Researcher: The target is a CoA-binding domain-containing protein from Bacteroidota.

Target sequence: METSNDKKLTVVLGASPNPERYSNMAVNRLKAKGHPVVAIGKRAATIGDTPVITDHPSLEKVDTVTMYLNPLAQKEYYDYILQLQPRRIIFNPGAENEELEQIAREHNIQPVEACTLVMLSTGQF

Starting minibinder: SIRRGALLGHMQFVLFINEKGKLTKAEMTEYFAFILAEYQAITGMPDEDAAEYLEEFKELINQ

Computed backbone of the complex, before any changes:
């Protein structure tokens, strides 16, 4: 139960200011659970006090990339994800991508097919 | 199929959480329904297909 007290730096790919989007909910819940968040999307915006940025900054010690893009839209992020070297990528429901999962395994990045929102709610993040 | 493989995996994920957190059957059902809705939002899966997966999950947890 005392699972991780670790703050896990998380990059949200496919972030949206639309509160009906699961990526929007994920940014909010990650922050509510105390995780630092970098939210990356197609258009500059804000989710609460978290900016949605369109550039691809270099970041250190990224624990998690949480994927909210469909497989086709993921292709433009492959090189960026490899630069980030996260411990894992969570492929949320509908974002599953065998090609990127294989690339991740080849680069010592753990592919996880799971729902980030459920993981956060149940203490499995 | 790719869809079925993914959704069966999500069923197992909810069962795994139950082993850790002692979920009620209602809670398990709500989590899987949430996952189905997210899957539909990205993939466009029709409501009737989602309803069939939800009923399959309900049968699974009531064994």
């Amino acid at each position: 139960m005392e699972t991780s007290n670790d703050k896990k730096l998380t990059v949200v790919l496919g972030a949206s200011p639309n509160p009906e989007r699961y990526s929007n909910m994920a940014v909010n819940r990650l922050k509510a659970k105390g995780h630092p968040v970098v939210a990356i999307g197609k258009r500059a915006a804000t989710i609460g006090d978290t900016p949605v940025i369109t550039d691809h900054p270099s970041l250190e010690k990224v624990d998690t990339v949480t994927m909210y893009l469909n497989p086709l839209a993921q292709k433009e992020y492959y090189d960026y994800i490899l630069q980030l070297q996260p411990r894992r990528i969570i492929f949320n429901p509908g974002a599953e991508n065998e090609e990127l999962e294989q690339i991740a395994r080849e680069h010592n990045i753990q592919p996880v097919e799971a729902c980030t929102l459920v993981m956060l709610s149940t203490g499995q993040f | 199929s790719i869809r079925r493989g993914a959704l069966l995996g999500h069923m197992q994920f909810v069962l795994f959480i139950n082993e850790k957190g002692k979920l009620t059957k209602a809670e398990m059902t709500e989590y899987f329904a949430f996952i189905l809705a997210e899957y539909q939002a990205i993939t466009g899966m029709p409501d009737e297909d989602a309803a069939e997966y939800l009923e399959e999950f309900k049968e699974l947890i009531n064994q």

Modeller: Every structure and outcome here is a prediction, with no binding measurements behind it.

Researcher: What does F34L do? Phe34, on the binder's second helix, lies against the target's Tyr22, Cys115 and Leu117.

Modeller: It comes out ahead in the prediction and becomes the working design. Leu34 keeps Tyr22 and Leu117 but gives up Cys115. Elsewhere, the binder's Ile17, Tyr31 and Ala37 pick up the target's Gln124, Ser121 and Tyr22, respectively. A smaller hydrophobic side chain may let the helices settle closer.

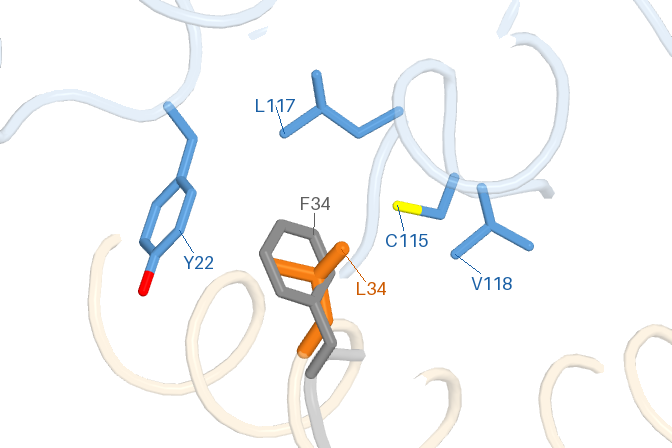
F34L, with the old side chain in gray, the new one in orange, and target residues Tyr22, Cys115, Leu117 and Val118 in blue. Only one of the repeated predictions is pictured each time, with dashes for its possible hydrogen bonds; the text follows the consensus of the predictions, so the two can differ.

Researcher: What about H10M with Y31K? His10, on the binder's first helix, touches the target's Pro93 and Ala114 and hydrogen-bonds to Glu96. Binder Tyr31 covers target Val118, Ser121 and Thr122.

Modeller: The pair is predicted to bind far worse, and the binder cannot be placed reliably. Losing the hydrogen bond or putting a charge beside Val118 could be responsible, but this variant cannot separate them.

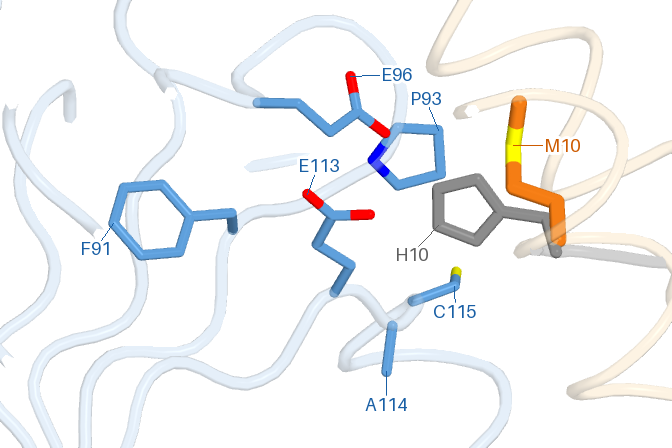
H10M laid onto the earlier design's pose, near target Pro93, Glu96 and Ala114.

Researcher: And L34Q, where the binder's leucine meets target Tyr22 and Leu117?

Modeller: That falls far behind in the prediction, with no dependable binding pose. Glutamine is similar in size, but its polar amide probably suits these aromatic and aliphatic neighbours poorly. Leu34 stays.

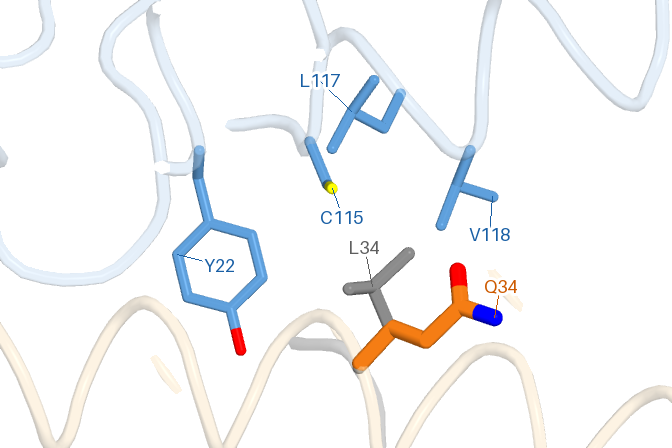
L34Q laid onto the earlier design's pose, beside target Tyr22, Cys115 and Leu117.

Researcher: Suppose H10M comes with I42M. Binder His10 has its contacts with target Pro93, Glu96 and Ala114, while Ile42, on the second helix, touches target loop residues Tyr68, Asn70, Gly94 and Ala95.

Modeller: The prediction is about level, so neither change is kept. Met10 finds no stable partner, and Met42 trades Ala95 for the target's Leu69. Binder Phe13 and Lys20 gain target Cys115 and Gln124, while binder Ala6, Tyr31 and Leu34 lose target Glu96, Ser121 and Tyr22. Gains and losses may cancel.

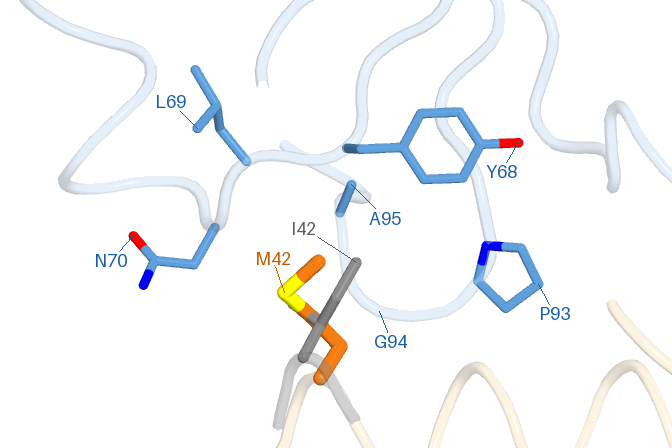
I42M among target Tyr68, Leu69, Asn70 and Gly94.

Researcher: Then how does H10M fare alone, replacing the ring that bonds to target Glu96?

Modeller: It is predicted to bind far worse. Met10 again has no lasting contact, and binder Ala6 loses Glu96, although Phe13 and Lys20 make the same gains. Methionine cannot donate histidine's hydrogen bond, which likely matters. The comparison suggests that I42M compensates in the previous variant.

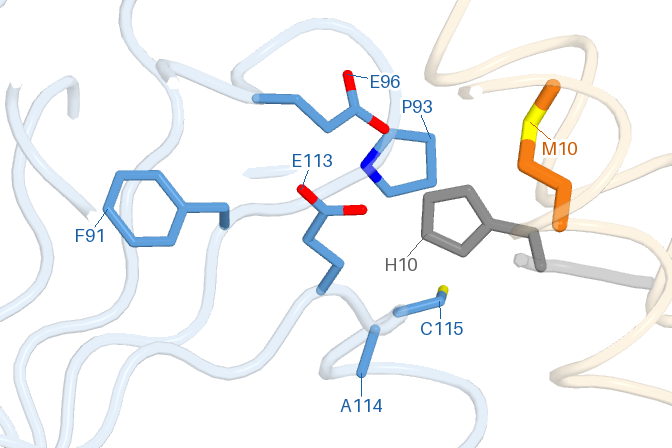
H10M near target Pro93, Glu96 and Ala114.

Researcher: What happens with A37P and E38Q? Both binder positions touch the target's Tyr22, and Glu38 also meets its Pro93.

Modeller: This variant comes out far behind in the prediction, and its placement is uncertain. Proline lacks a backbone amide hydrogen and may disrupt the second helix, though the loss of glutamate's charge could also contribute.

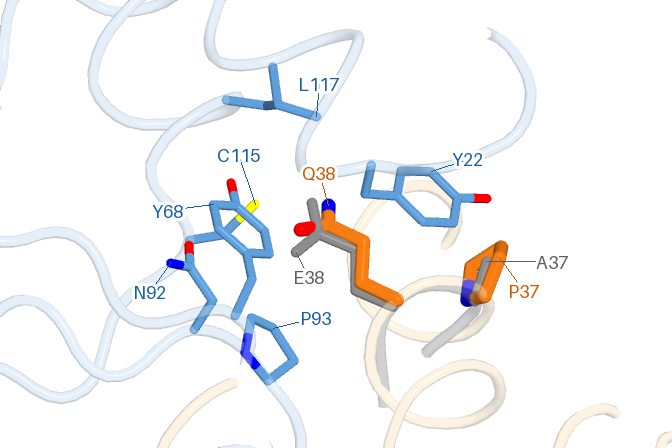
A37P and E38Q, with target Tyr22, Tyr68 and Pro93.

Researcher: How about E38L, at that same spot against target Tyr22 and Pro93?

Modeller: Predicted binding is far worse. Leu38 keeps both partners and adds the target's Tyr68 and Asn92, while binder Ala41 loses Tyr22. The contacts do not explain so large a drop. Perhaps the site's polar groups need a polar partner.

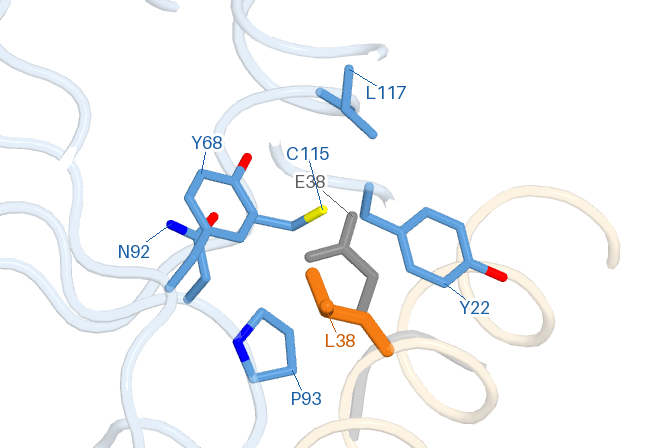
E38L among target Tyr22, Tyr68, Asn92 and Pro93.

Researcher: And E38D, which keeps the negative charge beside target Tyr22 and Pro93?

Modeller: It too lands far behind in the prediction, without a trustworthy pose. Aspartate is one carbon shorter, so reach may matter as well as polarity. The working design keeps Glu38.

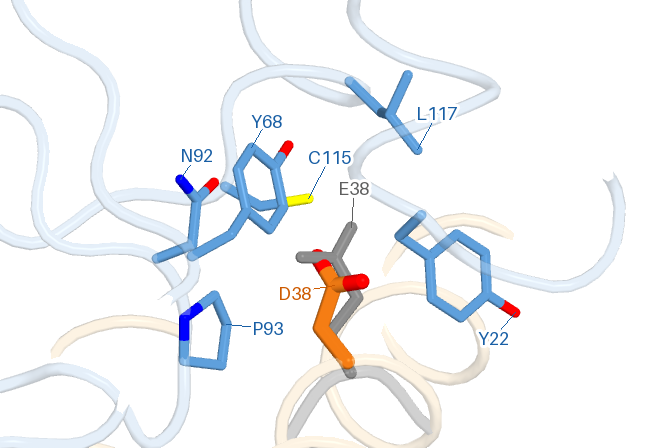
E38D, with target Tyr22, Asn92 and Pro93.

Researcher: What of F13M with A37F? Phe13, on the binder's first helix, rests on target Val118 and Met119, and binder Ala37 on target Tyr22.

Modeller: Together they are predicted to bind far worse. Met13 only grazes the target's Ala114 and Val118, and Phe37 hardly reaches Tyr22. The hydrophobic patch may miss the rigid ring at 13, or a ring at 37 may be too bulky.

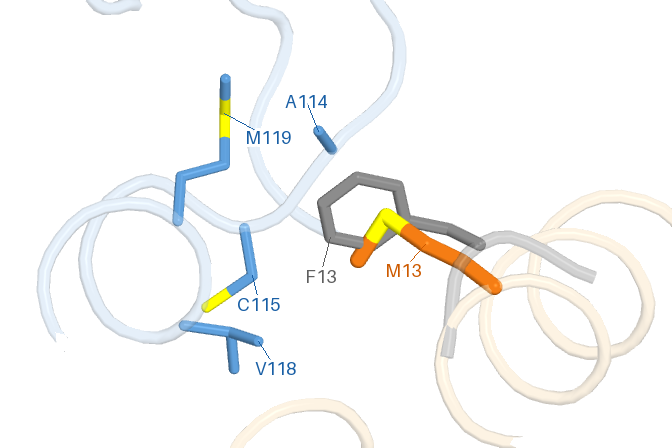
F13M facing target Ala114, Val118 and Met119.

Researcher: How does H10V do in place of the histidine at target Pro93, Glu96 and Ala114?

Modeller: The prediction puts it far behind and gives no reliable pose. Valine is short, cannot hydrogen-bond through its side chain and is less comfortable in a helix, any of which could contribute.

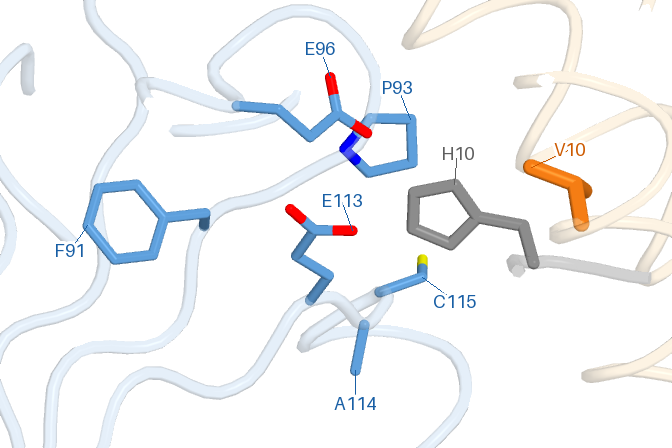
H10V near target Pro93, Glu96 and Ala114.

Researcher: And I17K? Ile17, further along the binder's first helix, touches target Thr122 and Gln124.

Modeller: That is predicted to bind worse. Lys17 holds on to Gln124 but loses Thr122. Isoleucine's branched hydrocarbon probably fits against the threonine better than a flexible, charged chain does.

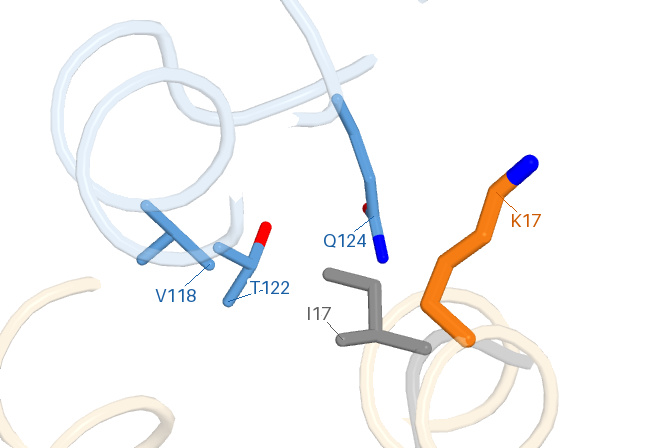
I17K beside target Val118, Thr122 and Gln124.

Researcher: What does A41K do? Ala41, on the binder's second helix, sits against target Tyr22.

Modeller: It comes out behind in the prediction. Lys41 still meets Tyr22 and also reaches the target's Arg21. That brings two positive side chains together, which may cost more than the added contact provides.

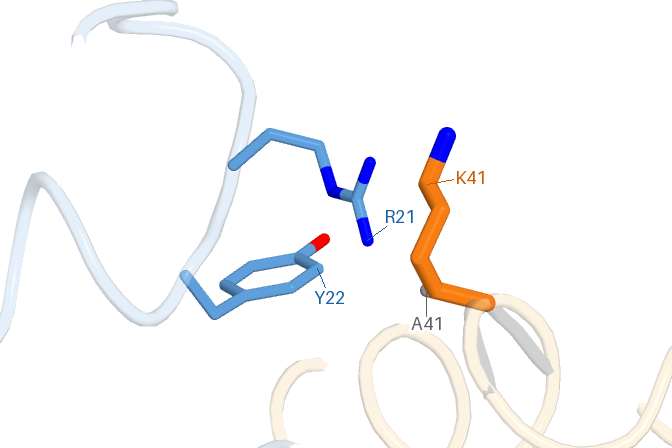
A41K next to target Arg21 and Tyr22.

Researcher: What about H10L, putting leucine where histidine meets target Pro93, Glu96 and Ala114?

Modeller: This variant is predicted to bind far worse, with no settled placement. Methionine, valine and leucine all fall far behind as single changes, which suggests that hydrophobic bulk cannot replace histidine's flat ring and hydrogen bond.

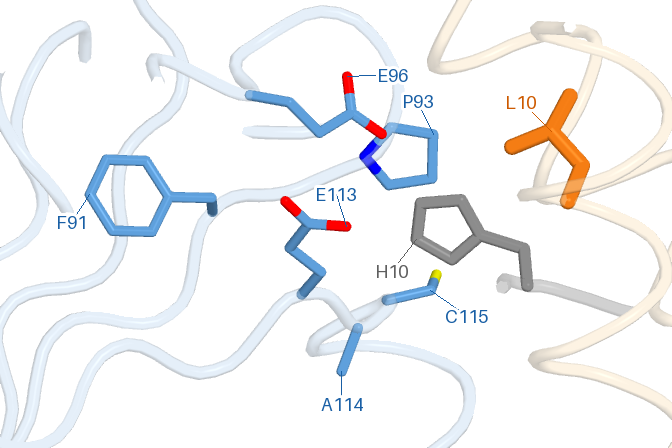
H10L, with target Pro93, Glu96 and Ala114.

Researcher: And A6N? Binder Ala6, a helical turn before His10, also touches target Glu96.

Modeller: It comes out far ahead in the prediction and joins F34L in the working design. Asn6 lies against the same Glu96, so no new partner explains the gain. Its amide can donate a hydrogen bond, which plausibly makes it a better neighbour for a carboxylate than alanine's methyl group.

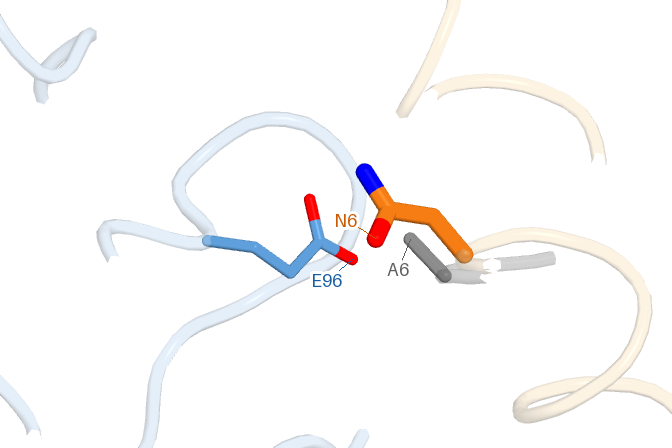
A6N beside target Glu96.

Researcher: How do G5R and G21V fare together? Gly5 is in the binder's first helix and Gly21 in the loop after it, and neither has a consistent target contact.

Modeller: They are predicted to bind better, and both are carried forward. Arg5 still has no stable partner, and Val21 only brushes target Thr122 and Gln124, so the contacts explain little. Replacing glycines may steady the helix or the loop, but neither change can be credited alone.

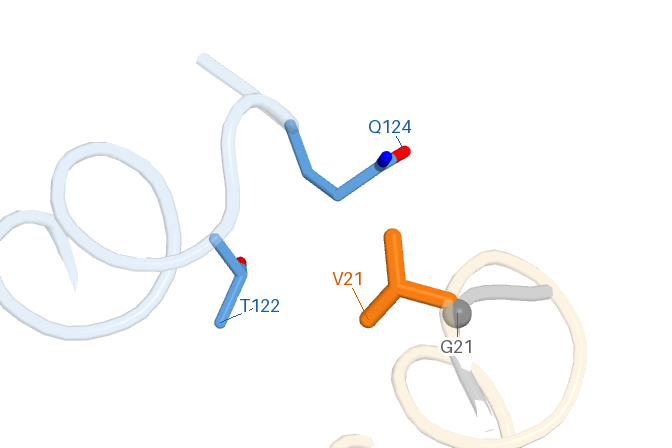
G21V near target Thr122 and Gln124.

Researcher: What about N6H with E38Q? In the working design, Asn6 now hydrogen-bonds to target Glu96, and Glu38 still touches target Tyr22 and Pro93.

Modeller: Predicted binding is essentially unchanged, so the working design stands. His6 touches Glu96 without the hydrogen bond, Gln38 keeps both partners, and binder Ala37 loses Tyr22. Glutamine preserves glutamate's length and polarity, so the charge may be dispensable, though one change could be masking the other.

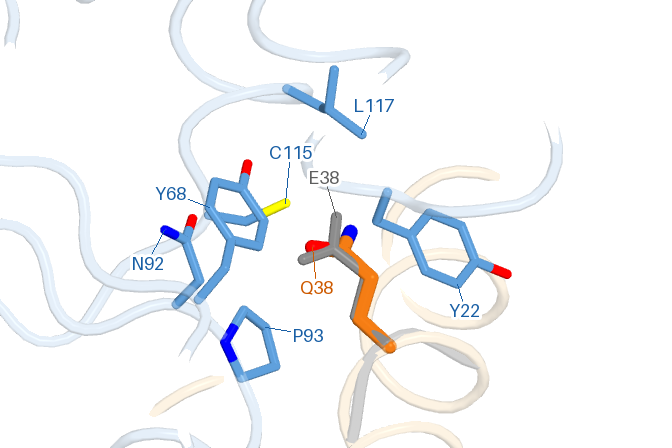
E38Q among target Tyr22, Asn92 and Pro93.

Researcher: And I35F? Ile35, on the binder's second helix, lies against target Pro93 and Cys115.

Modeller: The prediction places it behind. Phe35 keeps both and adds the target's Val118, but binder Phe13 loses Cys115 and Val118, and binder Tyr31 loses target Ser121. The larger ring seems to gain its contact by crowding its neighbours.

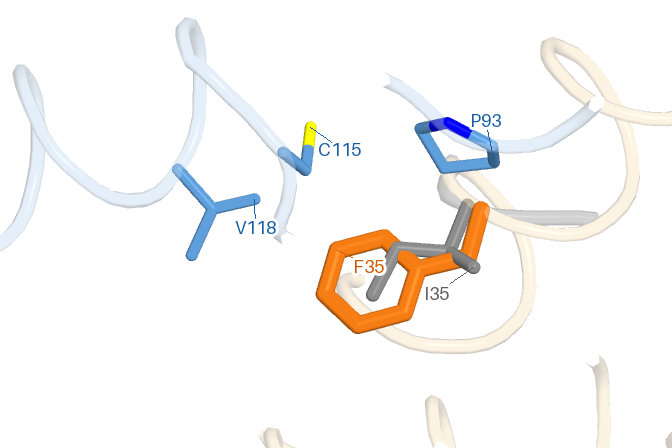
I35F against target Pro93, Cys115 and Val118.

Researcher: What happens when F13M is paired with I17K? Binder Phe13 now covers target Ala114, Cys115, Val118 and Met119, and binder Ile17 meets target Thr122 and Gln124.

Modeller: The pair is predicted to bind far worse. Met13 just skims target Glu113, while Lys17 hydrogen-bonds to that residue's backbone and touches target Val112 and Ala114. Binder His10 leaves Pro93 and Ala114 to lie against Glu96 and Glu113, binder Val14 picks up Ala114, and binder Asn6 loses Glu96. The first helix appears to slip once both hydrophobic anchors are replaced.

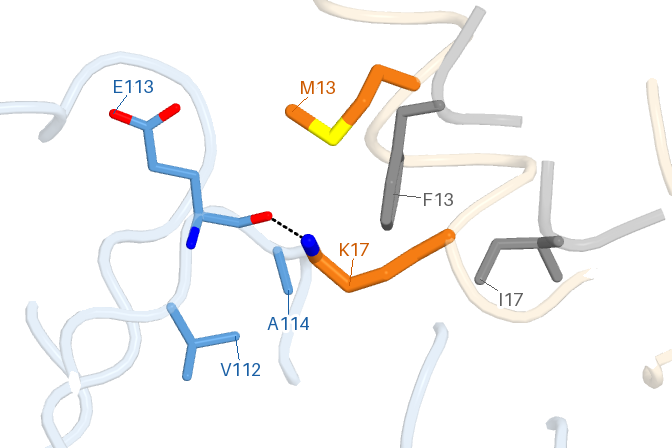
F13M and I17K, with the old binder laid onto the new pose, near target Val112, Glu113 and Ala114.

Researcher: Which design ranks best overall?

Modeller: The one carrying G5R, A6N, G21V and F34L. It is predicted to bind far better than the start, with a confidently modelled interface.

Its sequence: SIRRRNLLGHMQFVLFINEKVKLTKAEMTEYFALILAEYQAITGMPDEDAAEYLEEFKELINQ

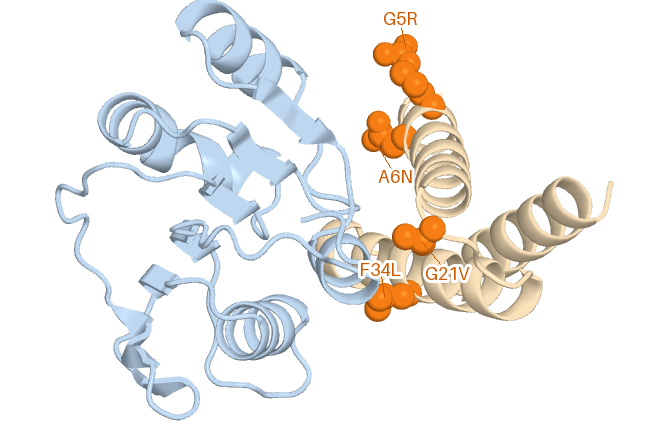
The whole final complex, with the target in pale blue, the binder in pale orange and the side chains that differ from the start as orange spheres.

Researcher: So what does this target want from a binder?

Modeller: On the first helix, the predictions favor hydrogen-bond donors facing the target's Glu96: asparagine at binder position 6 and histidine at 10. Further along, they favor Phe13 and Ile17 over the target surface running from Ala114 to Gln124, although Phe13 is only ever changed alongside another residue.

On the second helix, they favor medium-sized hydrophobic side chains, with Leu34 against target Tyr22 and Leu117, and Ile35 against target Pro93 and Cys115. Position 38 seems to need a polar side chain of glutamate's length. The best design also keeps small alanines at 37 and 41 beside target Tyr22, Tyr31 over target Val118, and Tyr39, Ile42 and Thr43 around target Gly94.

The predictions argue against aliphatic replacements at binder position 10, leucine or aspartate at 38, glutamine at 34, phenylalanine at 34 or 35, and lysine at 17 or 41. They favor matching the size and chemistry of each site over simply touching more of the target.